Engineer: The binder, an antibody Fv, covers a patch of helices and loops, rich in charged side chains, on UPF0111 protein PH0637 from Pyrococcus horikoshii.

The target is MIKMQVWKKLFAKSPFKPLIRHAEVVVQTVETLEKALDSWARGDYENMKEYAKKVDDLEDIADKIKSELRDSITSKLLMPVQRTDILEYLHMQDKIADAAEDTAKWLLIKRNLDSIPNDIKDIILKMGKESIKAAKLVYEAIKQLDNVLESGFAEKEIKKEYKIIKQIEEVESKIDGLDSKLMEIVFTSELDWKDGLYILNIARTLSNISDKAKDTAERIRVLMNK

The starting heavy chain (HC) and light chain (LC), each numbered sequentially, are VH: QVQLVQSGAEVKKPGASVKVSCETSGYTFTRYGISWVRQAPGHGLEWMGWISAYNGRTNYAQKLQGRVTMTTDTSTSTAYMELRSLRSDDTAVYYCARESYLPGDYVYFDYWGQGTLVTVSS VL: DIQMTQSPSSVSASVGDRVTITCRASQGISSYLAWFQHKPGKAPKLLIYKASTLESGVPSRFSGSGSGTDFTLTISSLQPEDFATYYCQQYNTFPYTFGQGTRLEIK

This is the structural model for those sequences.
Amino acid sequence: MIKMQVWKKLFAKSPFKPLIRHAEVVVQTVETLEKALDSWARGDYENMKEYAKKVDDLEDIADKIKSELRDSITSKLLMPVQRTDILEYLHMQDKIADAAEDTAKWLLIKRNLDSIPNDIKDIILKMGKESIKAAKLVYEAIKQLDNVLESGFAEKEIKKEYKIIKQIEEVESKIDGLDSKLMEIVFTSELDWKDGLYILNIARTLSNISDKAKDTAERIRVLMNK
Amino acid sequence: QVQLVQSGAEVKKPGASVKVSCETSGYTFTRYGISWVRQAPGHGLEWMGWISAYNGRTNYAQKLQGRVTMTTDTSTSTAYMELRSLRSDDTAVYYCARESYLPGDYVYFDYWGQGTLVTVSS
Amino acid sequence: DIQMTQSPSSVSASVGDRVTITCRASQGISSYLAWFQHKPGKAPKLLIYKASTLESGVPSRFSGSGSGTDFTLTISSLQPEDFATYYCQQYNTFPYTFGQGTRLEIK
């Protein structure tokens, strides 16, 4: 009840402000994942486990915010954008946190990483850093969309929005390149097949973070075109 | 100034054991790994194994698996290498060397002990 | 285990010469390669790490290049103190293996 009234007040100020509040938690989730990845790569299982638990807790918070926002949007709420477009954006943005939790779950599976070569660990860390950059750019993009609305869709503010969206696309493309490089290394090295599967699944979940960031950026294009 | 100081030369008979010490100073012992490397006369360097000073985890060269034990004592910042069932071809200079645990630290064997000659003769 | 093969096994050179030593890994090691200088009666000395990064205090006449499987150590103008045995080592995958060594002798 109290939270629904808070969300309804935010929607009355701007249809994008509640999405910004959700995005803040998504960024915290992926930043915590970076700390889990750093600990994982150093072989510090206990710190990695602590950060992985925190990723799970933050994803739960993001999911609860998504549910509260969905419940607070009604057919009587007058907004300059369609309700379905807001909900589709929220769905995609929440999937970023889901993908970060999936990564954390995979990190927990292997306690000893001595069998994993350093070049593989470095590529995973680079993919992690780029994934976090993508999530932060999504946060900047939704904040800039609010500026576009407040300016009455001024051309200057629209150009800034498209620049951020292009940066998200460039980061996603870079992660695809890293994933391809990793796949080649895994399949041409003498890595145990269980380690290969483990590494490729971590890479898949990190690629999912950037894929969902790109999907979210595409929903920003929809929200901006009214 | 990082220093690694090893125990003195030893003469052993075949079948005996040797334990070489490597006392470290000038850095935080638990933040770096210690590798052991040996060189037999007329041969190149041979990596024997590694130990984490953080948690005691080890990784041994397959050739030496079952004959080597590496340990640390964090209270004295000292690493130990014990080689058992000595053979004449174990005659070598044994070195300890500091290394980082990857990734994030990449400089490896940046500081070495002075070497310990172990002679195995009948 | 990753085998590291150096060539040549030895090289004779004069002071002032440019010397090139190569190192080949049996499988990809990215840039996780170090070069060491080893003189009789002394501990090995780190020259280059991460294939091309010069260790602090090492003269700039030493340089390293390569990635993947093929690596090169170059001494641009040989000095009297450079006569030693040189080893490459991979540190990408346990066990961290050494090349067999290259002996650099004065001509």

Where do they meet?

Analyst: LC S30, Y32, Y91 and N92 gather around target N118 and D119. HC R57 forms a salt bridge with target D114, which LC F94 also touches, and HC Y101 rests against target R42. Every structure here is predicted, and every verdict comes from scoring its interface, with nothing measured.

Engineer: What happens with HC E99→T, HC Y108→R and LC F94→W?

Analyst: That candidate is superior by the score and becomes the parent, the design later substitutions build on. LC W94 keeps the packing against target D114 and adds a hydrogen bond to its backbone, which phenylalanine's ring cannot donate. Neither HC position has a lasting contact, but the credit cannot be divided.

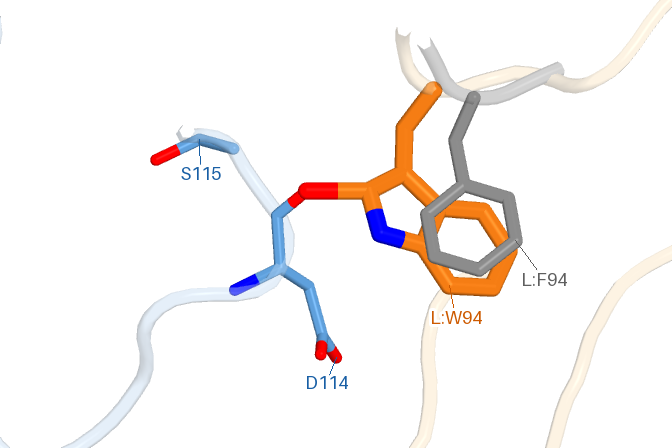
LC F94→W beside target D114 and S115, with the old side chain gray, the new orange and the target blue. The close-ups each come from a single predicted structure, whose polar contacts are dashed; some don't hold up in repeat predictions, and the text doesn't count them.

Engineer: And HC G33→Y with LC W94→F?

Analyst: Slightly superior, so both carry forward. Each ring only grazes target D114, and tryptophan's hydrogen bond goes, suggesting it is dispensable. Elsewhere, HC P103 gains packing against target K121.

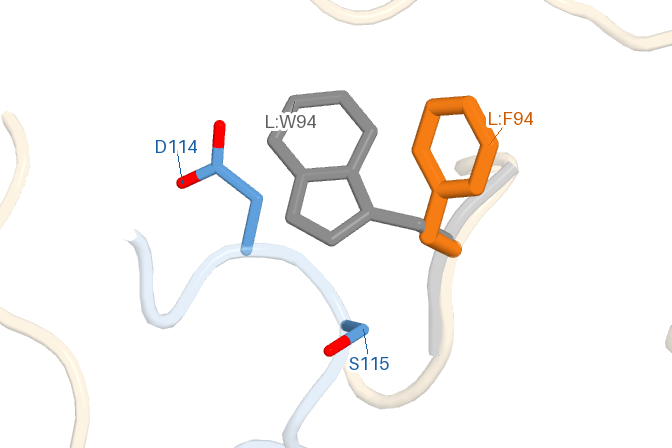
LC W94→F beside target D114 and S115.

Engineer: What about HC G104→K?

Analyst: It is inferior by the score, and the parent stays. Glycine brushes target D122, whereas lysine finds no stable partner despite its opposite charge. HC Y101 leaves target R42, and HC P103 shifts from target K121 to L125. The loop may need glycine's small size or flexibility.

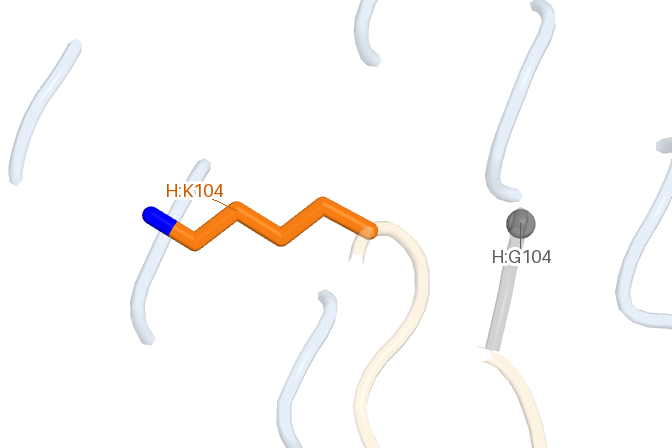
HC G104→K, with the old binder laid onto the new pose.

Engineer: How do HC Y33→G, HC Y106→W and LC S30→Y fare?

Analyst: They come out about level and are dropped. Unlike the tyrosine it replaces, HC W106 engages target A41, R42 and N118, while LC Y30 reaches beyond target D119 to K181 and I185. However, HC position 33 loses its light touch, and HC W50, L102 and P103 lose packing, possibly cancelling the gains.

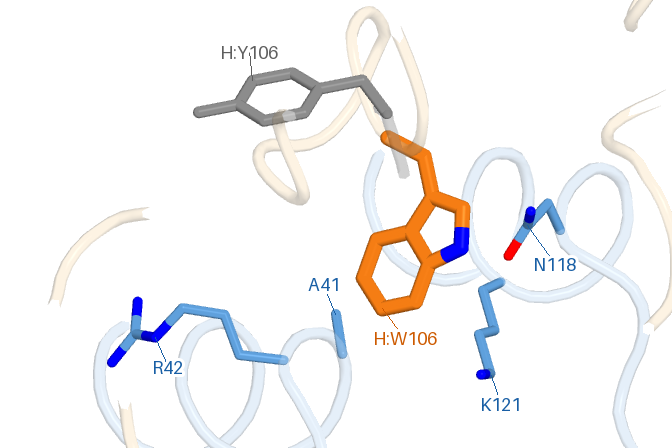
HC Y106→W with target A41, R42, N118 and K121.

Engineer: And HC Y106→W alone?

Analyst: Far superior by the score, it gives the new parent. Where tyrosine has no steady contact, tryptophan lies against target A41, N118, K121 and D122, hydrogen bonding to D122. Its larger ring plausibly fills a gap while its NH suits the carboxylate. The previous candidate's other substitutions apparently mask this benefit.

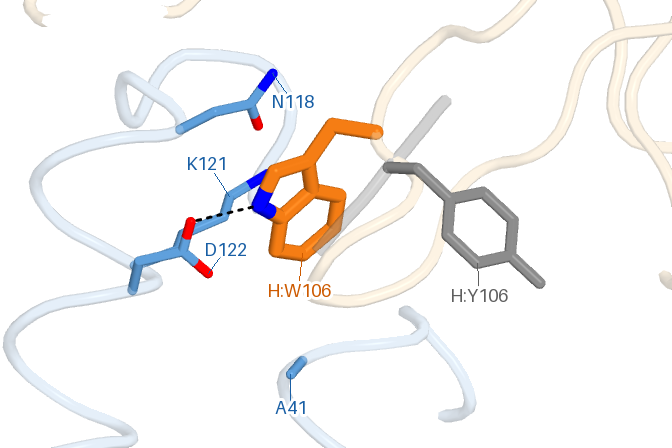
HC Y106→W with target A41, N118, K121 and D122.

Engineer: What of HC R31→D, Y33→G and P103→F?

Analyst: The set is inferior and discarded. HC F103 adds target A41 to proline's contact with L125, and the other two positions stay out of contact. But HC N59 loses target D114, and HC Y101 its hydrogen bond to target N118, which may outweigh the extra packing.

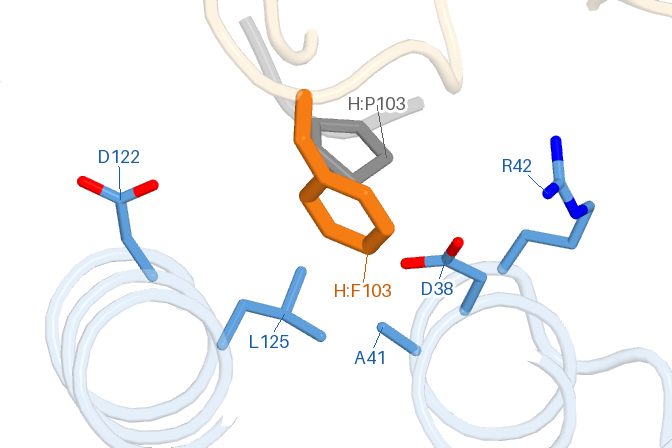
HC P103→F amid target D38, A41, R42, D122 and L125.

Engineer: Suppose HC Y33→G comes with LC A34→N?

Analyst: The score is essentially unchanged, so the parent remains. Neither position holds the target before or after. The same HC N59 and Y101 contacts disappear, perhaps offset by new hydrogen bonds to the backbone of target R42 and G43.

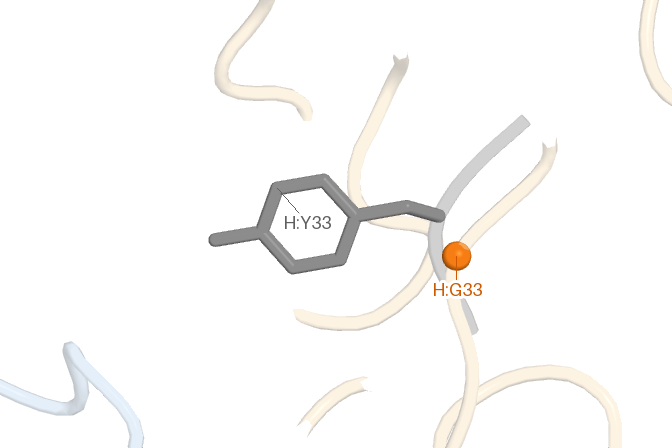
A close view of HC Y33→G.

Engineer: And HC R31→D, Y33→G and L102→Y?

Analyst: This candidate proves inferior and is set aside. HC D31 gains a salt bridge to target R42, and HC Y102 extends leucine's packing from target R42 to A41. Those HC N59 and Y101 contacts vanish again, but the previous candidate tolerates that, so contacts do not fully explain the decline.

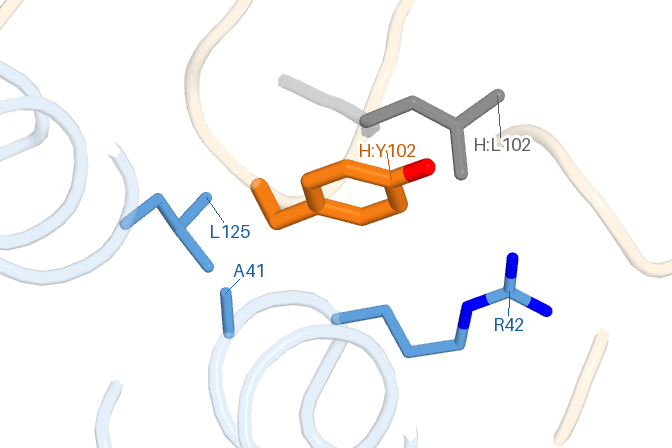
HC L102→Y near target A41, R42 and L125.

Engineer: What if HC R31→D and Y33→G accompany LC G28→S, T93→W and F94→Y?

Analyst: The result is slightly superior, and all five enter the parent. LC T93 only skims target P117, whereas tryptophan covers P117, S189 and L191. LC Y94 settles against target D114 more fully than phenylalanine, and LC Y96 gains a hydrogen bond to target N118. The other three substituted positions lack steady contacts. The aromatic packing may help, though no substitution is isolated.

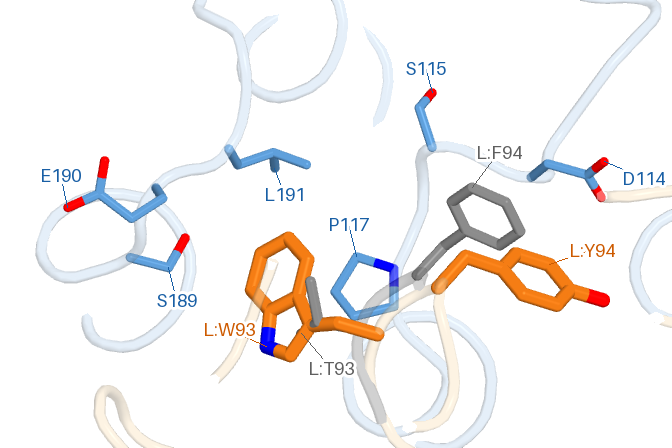
LC T93→W and F94→Y with target D114, S115, P117, S189, E190 and L191.

Engineer: How about LC Y91→R and Y96→H?

Analyst: Inferior by the score, so both tyrosines stay. LC position 91 bonds to target N118 through its backbone, which arginine preserves. The shorter LC H96 loses tyrosine's hydrogen bond to that residue, and HC W106 loses target K121. Either loss could contribute.

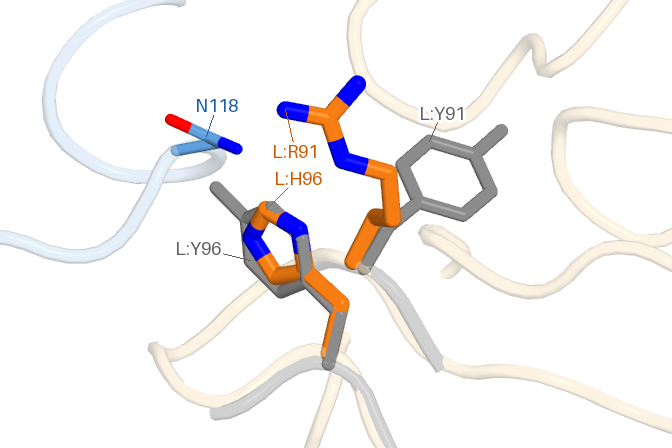
LC Y91→R and Y96→H around target N118.

Engineer: And LC S30→N with W93→Y?

Analyst: Roughly a tie, which leaves the parent in place. LC N30 still touches target D119 but lacks serine's hydrogen bond, and LC Y93 keeps only target P117. New packing by HC N59 and P103 may compensate.

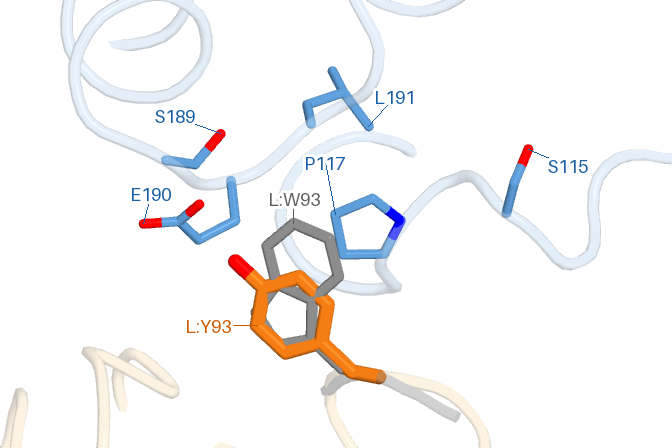
LC W93→Y near target S115, P117, S189, E190 and L191.

Engineer: What about HC Y54→W with LC S31→D and W93→Y?

Analyst: By the score this is slightly superior, making it the parent. HC W54 stays against target D44 but gives up hydrogen bonds to D44 and N47. LC Y93 again keeps only target P117, and LC position 31 has no steady contact either way. The contacts do not explain the gain.

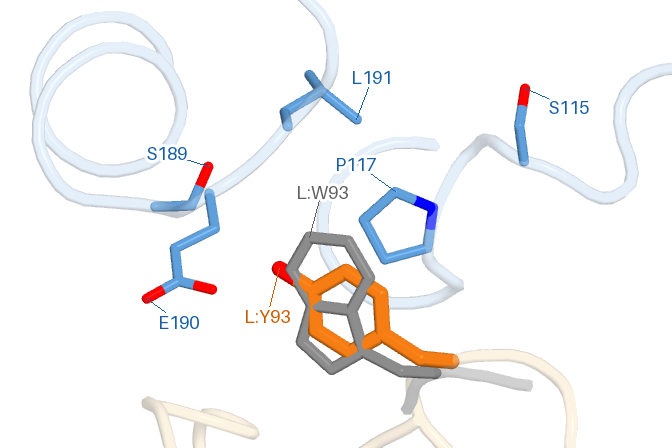
LC W93→Y with target S115, P117, S189, E190 and L191.

Engineer: Then HC W54→R with LC Y93→W?

Analyst: It is on a par with the parent and is not kept. HC R54 adds a salt bridge to target D44 but sits near the positive target R42, so attraction and repulsion may cancel. LC W93 regains target S189 and L191, while HC G104 loses its backbone bond to target D122.

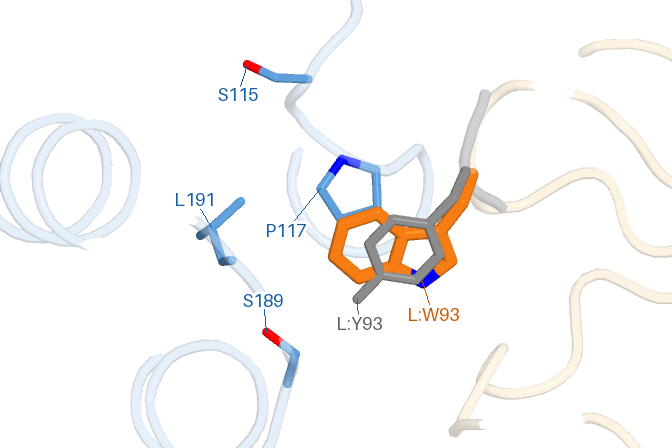
LC Y93→W beside target S115, P117, S189 and L191.

Engineer: How do HC W54→Y, HC R108→P and LC S28→R compare?

Analyst: About even, so the parent holds. HC Y54 recovers its hydrogen bonds to target D44 and N47, and LC R28 just reaches target T188. HC position 108 stays out of contact, but nearby HC W106 loses packing against target K121 and D122.

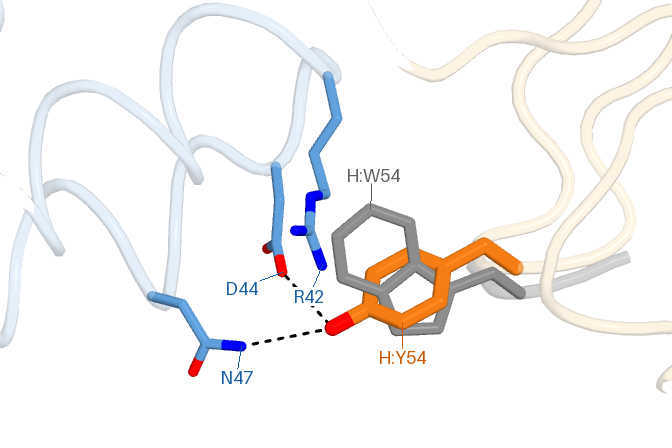
HC W54→Y beside target R42, D44 and N47.

Engineer: And HC W54→Y, HC S100→Y and LC S28→R?

Analyst: Neither superior nor inferior, and nothing carries forward. HC Y54 and LC R28 behave as before, and HC Y100, like serine, finds no lasting partner. HC W106 gains target R42 but again loses packing against K121 and D122.

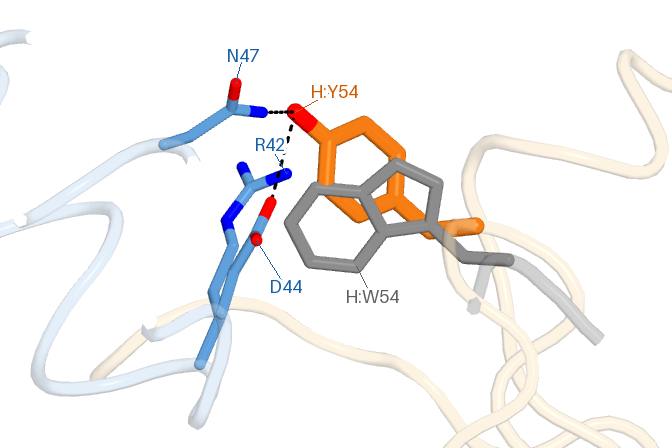
HC W54→Y near target R42, D44 and N47.

Engineer: What about just HC W54→Y and LC S28→R?

Analyst: The pair is slightly superior by the score and is kept. Tyrosine's hydroxyl restores the bonds to target D44 and N47, and arginine brushes target T188, which serine misses. HC W106 keeps its packing this time, suggesting that HC P108 and Y100 each erase a small gain by disturbing that loop.

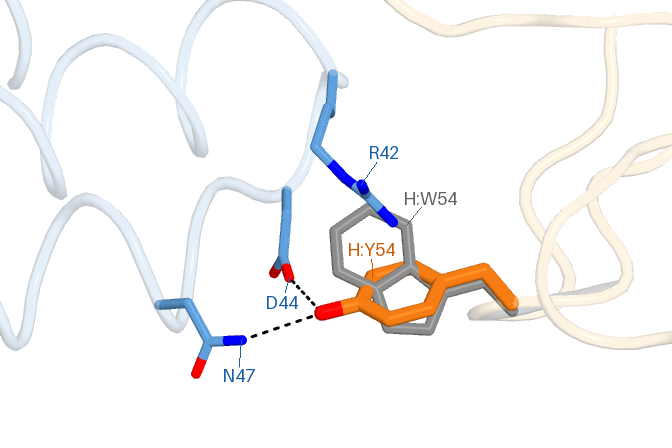
HC W54→Y with target R42, D44 and N47.

Engineer: Which design is best overall?

Analyst: That last candidate, far superior to the start by the score, with a confidently predicted interface: VH: QVQLVQSGAEVKKPGASVKVSCETSGYTFTDYGISWVRQAPGHGLEWMGWISAYNGRTNYAQKLQGRVTMTTDTSTSTAYMELRSLRSDDTAVYYCARTSYLPGDWVRFDYWGQGTLVTVSS VL: DIQMTQSPSSVSASVGDRVTITCRASQRISDYLAWFQHKPGKAPKLLIYKASTLESGVPSRFSGSGSGTDFTLTISSLQPEDFATYYCQQYNYYPYTFGQGTRLEIK

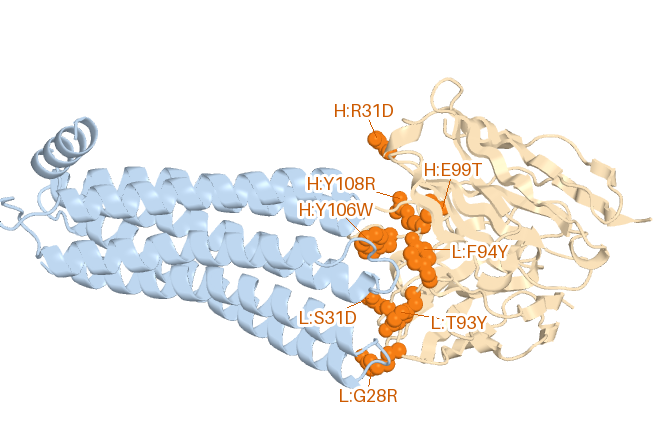
The final complex, with the target pale blue, the binder pale orange and side chains that differ from the start as orange spheres.

Engineer: So what does this target want from a binder?

Analyst: The predictions most clearly favor tryptophan at HC 106, against target N118, K121 and D122, with glycine retained at HC 104. Around it, they favor hydrogen bonding partners for a polar surface: LC S30, Y32, N92, Y96 and the Y91 backbone around target N118 and D119, HC R57 and N59 at target D114, and HC Y54 at target D44 and N47. Rings at HC 101, LC 93 and LC 94 cover target R42, P117 and D114 respectively, and neither LC position seems to need tryptophan.

They disfavor lysine at HC 104 and, less certainly because these come in combinations, aromatics at HC 102 or 103 and the LC R91 and H96 pair. Extra packing or a new salt bridge does not reliably improve predicted binding, particularly when existing contacts are lost along the way.